A binder to this site on adenylate kinase from Nitrososphaerota faces a mixed surface, where charged side chains, exposed backbone and nonpolar groups lie close together. Covering any polar group displaces water, a cost that new interactions must repay. The binder is an antibody Fv, and each chain is numbered sequentially. Every structure and binding outcome described here comes from computational prediction, with none measured experimentally.

Target sequence: MYRVILIAVPGAGKSTILKRVSENVENLSIVNFGDVMFEEARKVGIRSRDDMRKLMDSESYIMLQEKAAEKIGGINGRVIVDTHAAVKTPKGYYPGLPPNVTQRIRPRAIIFLEFRPEDILARRLKDNVAGIRKREGETIEEIEEHQRVSIAYAIASSTYSSSYFVKLSFRYPEAYPFQHVDDAASKLIHYLSSLEEEHKAHSPETIR

Starting parent sequence: VH: QITLKESGPTLVKPTQTLTLTCTVSGFSVEDYGMHWIRQPPGKALEWLGVIDLLDLKDYNAAFMSRLTITKDNSKNQVVLTMNNMDPVDTATYYCARRDLSQPGLVYWGQGTLVTVSS VL: DIQMTQSPSSLSASVGDRVTITCKASQDVFKRLAWYQQKPGKAPKLLIYDADKLQTGVPDRFSGSGYGTDFTFTISSLQPEDIATYFCQQSVGSQWTFGQGTKLEIK

The predicted pose of the binder on its target:
Amino acid sequence: MYRVILIAVPGAGKSTILKRVSENVENLSIVNFGDVMFEEARKVGIRSRDDMRKLMDSESYIMLQEKAAEKIGGINGRVIVDTHAAVKTPKGYYPGLPPNVTQRIRPRAIIFLEFRPEDILARRLKDNVAGIRKREGETIEEIEEHQRVSIAYAIASSTYSSSYFVKLSFRYPEAYPFQHVDDAASKLIHYLSSLEEEHKAHSPETIR
Amino acid sequence: QITLKESGPTLVKPTQTLTLTCTVSGFSVEDYGMHWIRQPPGKALEWLGVIDLLDLKDYNAAFMSRLTITKDNSKNQVVLTMNNMDPVDTATYYCARRDLSQPGLVYWGQGTLVTVSS
Amino acid sequence: DIQMTQSPSSLSASVGDRVTITCKASQDVFKRLAWYQQKPGKAPKLLIYDADKLQTGVPDRFSGSGYGTDFTFTISSLQPEDIATYFCQQSVGSQWTFGQGTKLEIK
């Protein structure tokens, strides 16, 4: 039994990695925080994700975050929360995991997937050929900054939630297509297994 | 072609331990999680538990104190053990597996009825 | 745990009718809801997964919808072979639960 938060910068390939993990882990709930938040927003008449983002830093936005976090924190068993620690905006980076969110989710670990900026850029360019244009900082240096900022936000969030912070780094070239998917999924599955093995050895009832 | 077959005793006395075996073909239990589900006569299905491909287990909380699921990769089998049987445990017992592409239980055994009585 | 309540508990309909069965969860199950068909003496058969996705090989007269706590299963035009009991099932977390079932009869 575990609840963990999984973070990577946009375009890093997290959805493909999560699909591979779900194929190898039974009773796994993968929940996208933004999706849950948007479903709450739709109930109050917000019609698009862009309209929801316009409410950023408002009381309404904070309430949507809290409702989503409460619902996710109520899931028992094996849970991966798919989200972002930092959201890049024209005004700067906005926290995706503020204290009111992390206190309601109560993750056991916050896991960051780190990749070479050039690999992230290449993956983003492949996605653009799929017909969706994004306005993003596209330089290697800007992607590296986004990763560093996201790691800093994730560390702060782990402090507020008394959770482990784990960085899984894949800063090496692929020897074959999708090697990073294989490697990331494998490391994730083993880490998640280790959380359950430790739980069996250190029962909460034995301590308290 | 994928098949699952439950086998074991059809009659068990109260307080005894039930052991059921699910024997599979067309795939290896090493590569898939295996679920156990039961259905009391005329009642709803009850999920009992799962053993995954890393031998990690997850059990229905109502049964976890007396339930064990194990697997034997060399025999291509999954074993359900349930202690301290009671007449309310009378049910048809199924093993099942999902398709990796989605979370639903696609492949089911035919089921085996276990009656618990004196 | 999450209780799944189906309505109605039984239903009679004529061949060609549109049939609707509902499933209500006691807590948010997001889209993690499946619909199964079970004929007497047989194991359940998966029809719908993730609330609205049709399992391979299932006729398109079957459909599902919903998110969160309220879910609907529909047979657009009832056929004689659709006589069965239908169950919803949630797969959120580790404590999977099934609805009590809806028995569907022709006539």

Changing heavy-chain glutamate 30 to serine in CDR-H1 improves predicted binding, and this variant becomes the parent sequence. Neither residue contacts the target consistently. Elsewhere, heavy-chain Asp52 loses its salt bridge to target Arg78 and heavy-chain Leu56 leaves target Ser193, so the contacts do not explain the gain.

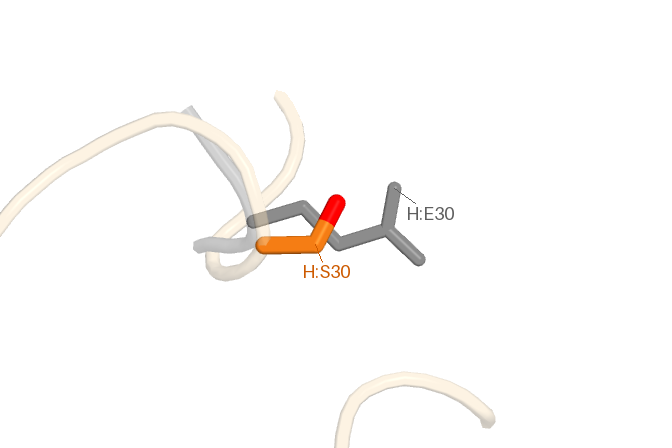
Heavy-chain glutamate 30 to serine, with the old side chain gray and the new orange; target residues, blue in close-ups, are too distant to appear here. Dashes in these pictures mark polar contacts in a single prediction; the text goes by what most predictions agree on, which may be fewer bonds.

With heavy-chain arginine 98 to asparagine in CDR-H3, predicted binding is greatly reduced. Arginine lies against target Glu26, forms a salt bridge with it and hydrogen-bonds to the backbone of target Ser22 and Val25. The shorter, neutral asparagine probably cannot sustain this network, and the antibody adopts a different pose in which it meets target Ala175.

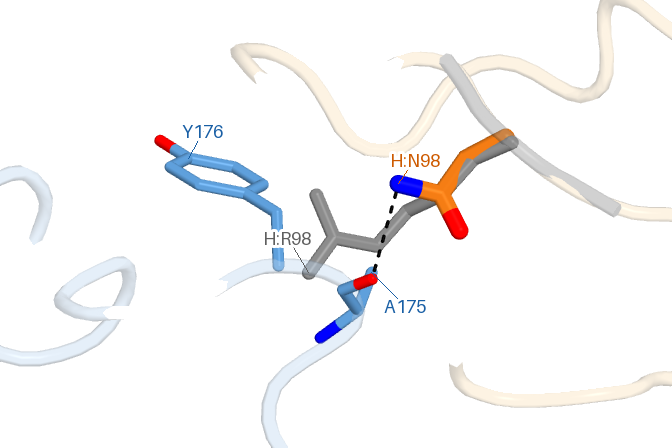
Heavy-chain arginine 98 to asparagine near target Ala175 and Tyr176, with the parent overlaid on the variant's pose.

Light-chain aspartate 28 to phenylalanine in CDR-L1 sharply reduces predicted binding. The ring still rests against target Lys71 but cannot form aspartate's salt bridge. That ion pair appears to be worth more than relief from the like charge of nearby target Glu40.

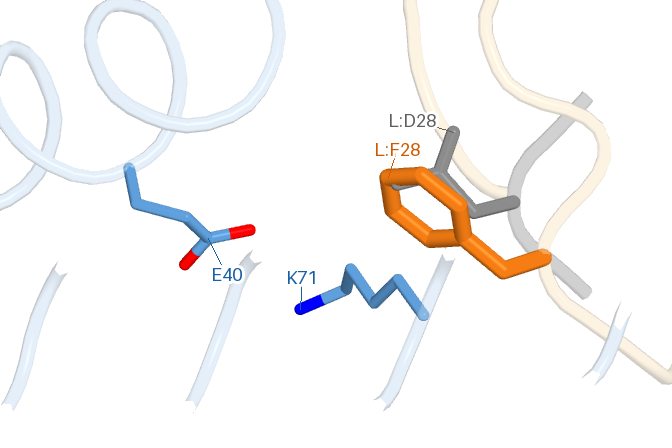
Light-chain aspartate 28 to phenylalanine, with target Glu40 and Lys71.

For light-chain phenylalanine 30 to methionine, also in CDR-L1, predicted binding is greatly reduced. Phenylalanine covers target Val31, Val36, Lys71 and Ile75, a largely nonpolar patch that may suit a broad, rigid ring better than a flexible chain. The variant cannot be placed reliably on the target, leaving its contacts unknown.

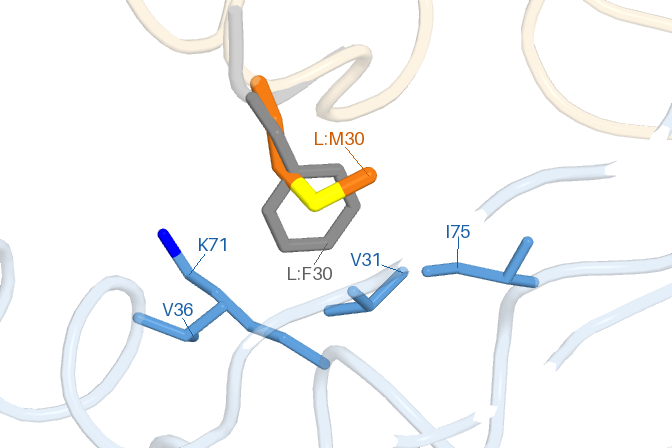
Light-chain phenylalanine 30 to methionine, with target Val31, Val36, Lys71 and Ile75.

The substitution of heavy-chain serine 101 to glycine in CDR-H3 reduces predicted binding. Serine has no persistent target contact, and glycine only grazes target Lys19 and Glu23. Target Glu26 gains contacts with heavy-chain Gly33 and His35 but loses packing from heavy-chain Arg98. Added loop flexibility is one possible cause of the decline.

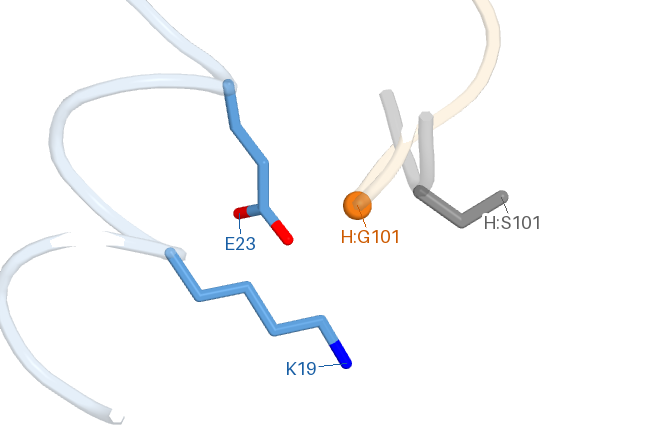
Heavy-chain serine 101 to glycine, with target Lys19 and Glu23.

One variant combines three heavy-chain substitutions: methionine 34 to valine in CDR-H1, leucine 53 to tyrosine in CDR-H2 and leucine 100 to lysine in CDR-H3. Predicted binding is improved, and all three enter the parent sequence. Position 34 still lacks a steady partner, while 53 remains against target Asn24 and 100 against target Glu23, whose charge may suit lysine.

Hydrogen bonds form between the heavy-chain Gly33 backbone and target Glu26, and between heavy-chain Arg98 and the target Glu23 backbone, while heavy-chain Leu56 returns to target Ser193. Polar links from heavy-chain Asp58 to target Asn27 and Arg78, and from light-chain Trp96 to target Asn27, are lost. No single substitution can be credited.

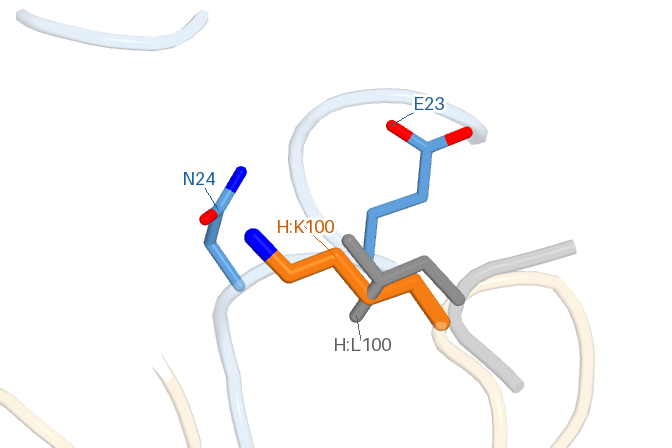
Heavy-chain leucine 100 to lysine, with target Glu23 and Asn24.

Changing light-chain aspartate 28 to proline greatly reduces predicted binding. Like phenylalanine, proline touches target Lys71 without a salt bridge, which again suggests that the negative charge matters. The backbone hydrogen bond between light-chain Ser94 and target Asn76 also disappears.

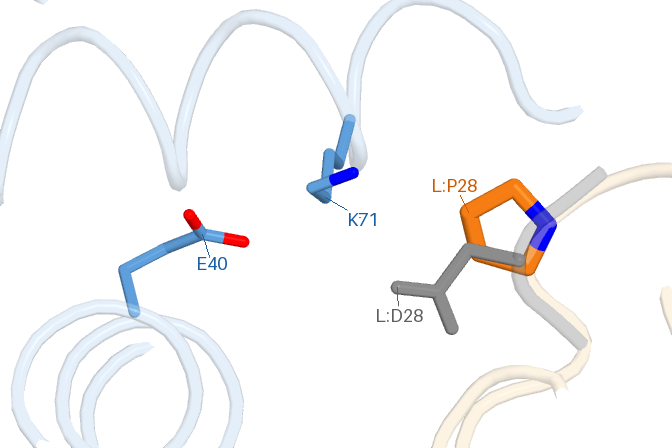
Light-chain aspartate 28 to proline, with target Glu40 and Lys71.

With heavy-chain lysine 100 to alanine, predicted binding is reduced. Alanine still contacts target Glu23, and heavy-chain Asp58 recovers its polar links. However, contacts are lost between heavy-chain Leu56 and target Ser193, light-chain Ser94 and target Asn76, and light-chain Trp96 and target Asn27. The cost may therefore be spread across the interface.

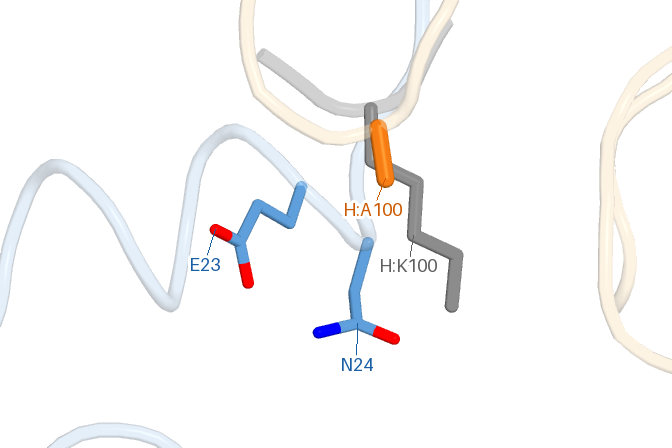
Heavy-chain lysine 100 to alanine, with target Glu23 and Asn24.

Light-chain arginine 32 to phenylalanine in CDR-L1 improves predicted binding and is carried into the parent sequence. Arginine hydrogen-bonds to the backbone of target Leu28 and lies against target Ser29. Phenylalanine gives up that bond but covers both Ser29 and Val31 on the target strand. Neighbouring light-chain Phe30 now reaches target Ile72, and heavy-chain Asp58 regains its salt bridge with target Arg78. Fuller burial of the nonpolar patch plausibly accounts for the gain.

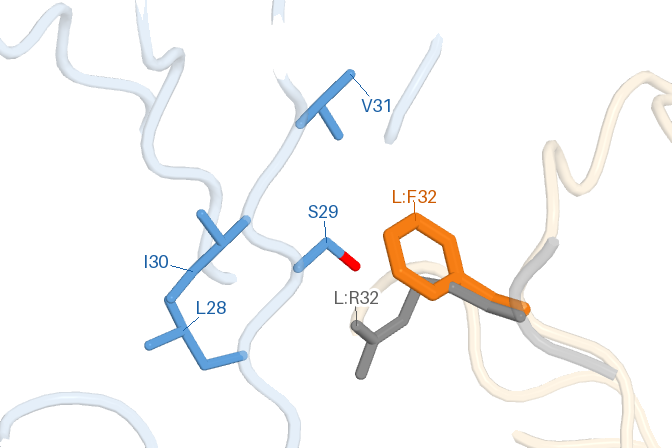
Light-chain arginine 32 to phenylalanine, with target Leu28 through Val31.

Light-chain serine 94 to tyrosine in CDR-L3 leaves predicted binding essentially unchanged, so serine stays. Tyrosine keeps the backbone pairing with target Asn76, hydrogen-bonds to the target Met1 backbone and lies against target Met1, Asn27, Gly77 and Arg78. These additions may be offset by the loss of its backbone bond to target Asn27 and of contacts from heavy-chain Gly33 and Asp52 to target Glu26.

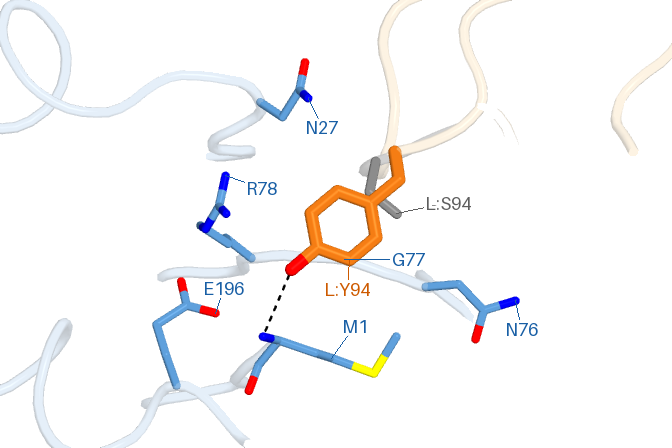
Light-chain serine 94 to tyrosine, with target Met1, Asn27, Asn76, Gly77 and Arg78.

For heavy-chain tyrosine 59 to phenylalanine in CDR-H2, predicted binding is about the same, and the substitution is not retained. Neither ring steadily engages the target. The salt bridge from heavy-chain Asp58 to target Arg78 disappears at little apparent cost.

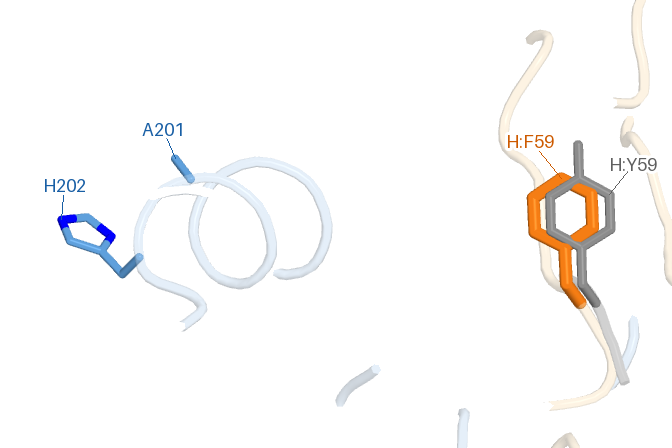
Heavy-chain tyrosine 59 to phenylalanine, with target Ala201 and His202.

Combining heavy-chain aspartate 52 to glycine in CDR-H2, heavy-chain arginine 98 to tyrosine and light-chain serine 94 to lysine greatly reduces predicted binding. In the parent sequence, the two heavy-chain residues contact target Glu26, while the serine backbone bonds to target Asn27 and Asn76. No dependable pose emerges for the variant. Losing the arginine is a likely contributor, although the three effects cannot be separated.

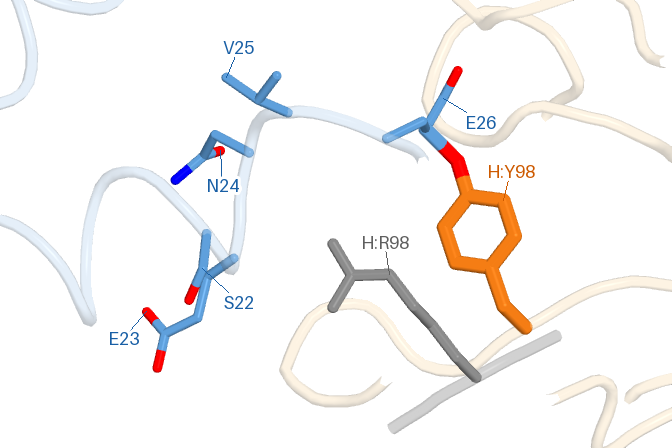
Heavy-chain arginine 98 to tyrosine, with target Ser22 through Glu26.

Heavy-chain arginine 98 to asparagine, now made in the updated parent sequence, again sharply reduces predicted binding. The pose shifts, and a hydrogen bond to target Asn27 replaces the salt bridge to target Glu26 and the bonds to the target Ser22 and Val25 backbone. A large loss in both backgrounds suggests that arginine anchors this segment.

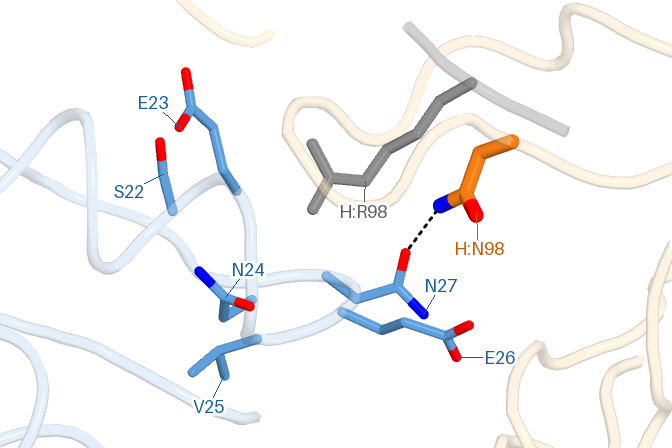
Heavy-chain arginine 98 to asparagine, with target Ser22 through Asn27.

After heavy-chain lysine 100 to glycine, predicted binding is roughly unchanged, and lysine is kept. Packing against target Glu23 gives way to marginal contact with target Ser22 and Glu23, while heavy-chain Leu56 reaches target Glu196. Because glycine is tolerated, the alanine result cannot simply reflect a need for charge or length. The contacts leave the difference unexplained.

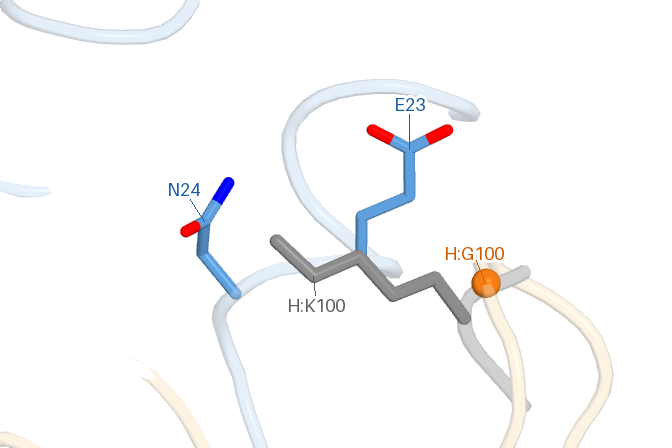
Heavy-chain lysine 100 to glycine, with target Glu23 and Asn24.

With light-chain valine 92 to glutamate in CDR-L3, predicted binding is greatly reduced. Glutamate keeps valine's contact with target Ile75 and adds a hydrogen bond to the target Asn76 backbone. Yet the pose shifts, and packing is lost between heavy-chain Arg98 and target Glu26 and between light-chain Asp28 and target Lys71. A carboxylate beside the nonpolar isoleucine probably costs more in desolvation than the new bond returns.

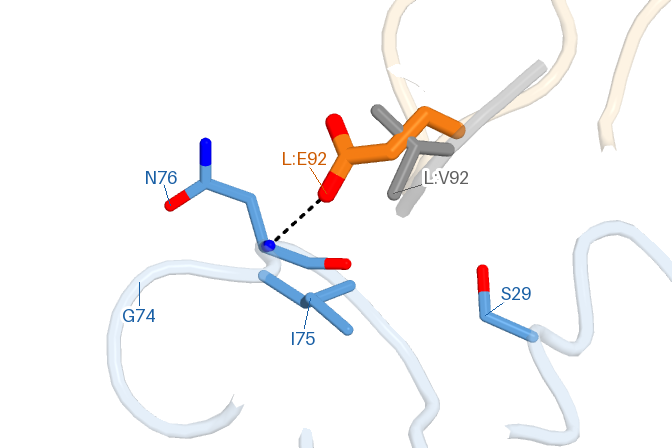
Light-chain valine 92 to glutamate, with target Ser29, Gly74, Ile75 and Asn76.

The highest-ranked variant carries heavy-chain Ser30, Val34, Tyr53 and Lys100 together with light-chain Phe32. Its predicted binding is greatly improved over the starting sequence, and its interface is modelled with confidence.

Its sequence: VH: QITLKESGPTLVKPTQTLTLTCTVSGFSVSDYGVHWIRQPPGKALEWLGVIDYLDLKDYNAAFMSRLTITKDNSKNQVVLTMNNMDPVDTATYYCARRDKSQPGLVYWGQGTLVTVSS VL: DIQMTQSPSSLSASVGDRVTITCKASQDVFKFLAWYQQKPGKAPKLLIYDADKLQTGVPDRFSGSGYGTDFTFTISSLQPEDIATYFCQQSVGSQWTFGQGTKLEIK

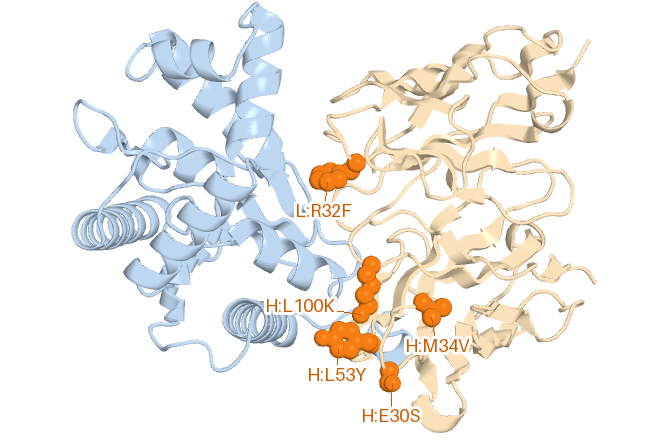
The whole final complex, with the target pale blue, the binder pale orange and side chains that differ from the start as orange spheres.

The predictions favor a binder that pairs specific charges and covers the target's nonpolar patch. Heavy-chain position 98 is best served by arginine, which reaches both target Glu26 and nearby backbone, while heavy-chain Gly33, His35, Val50 and Asp52 surround the same glutamate. Light-chain position 28 favors aspartate opposite target Lys71. Phenylalanines at light-chain positions 30 and 32, with valine at 92, suit the surface formed by target Val31, Val36, Ile72 and Ile75. Heavy-chain Val34, Tyr53 and Lys100 are favored as a group, and serine is preferred at heavy-chain positions 30 and 101 despite lacking steady contacts.

The models argue against removing the salt bridge to target Glu26 or Lys71, exchanging the light-chain Phe30 ring for a flexible chain, placing an acid against target Ile75 or putting alanine at heavy-chain position 100. Extra contacts alone, as with light-chain Tyr94, do not ensure better predicted binding.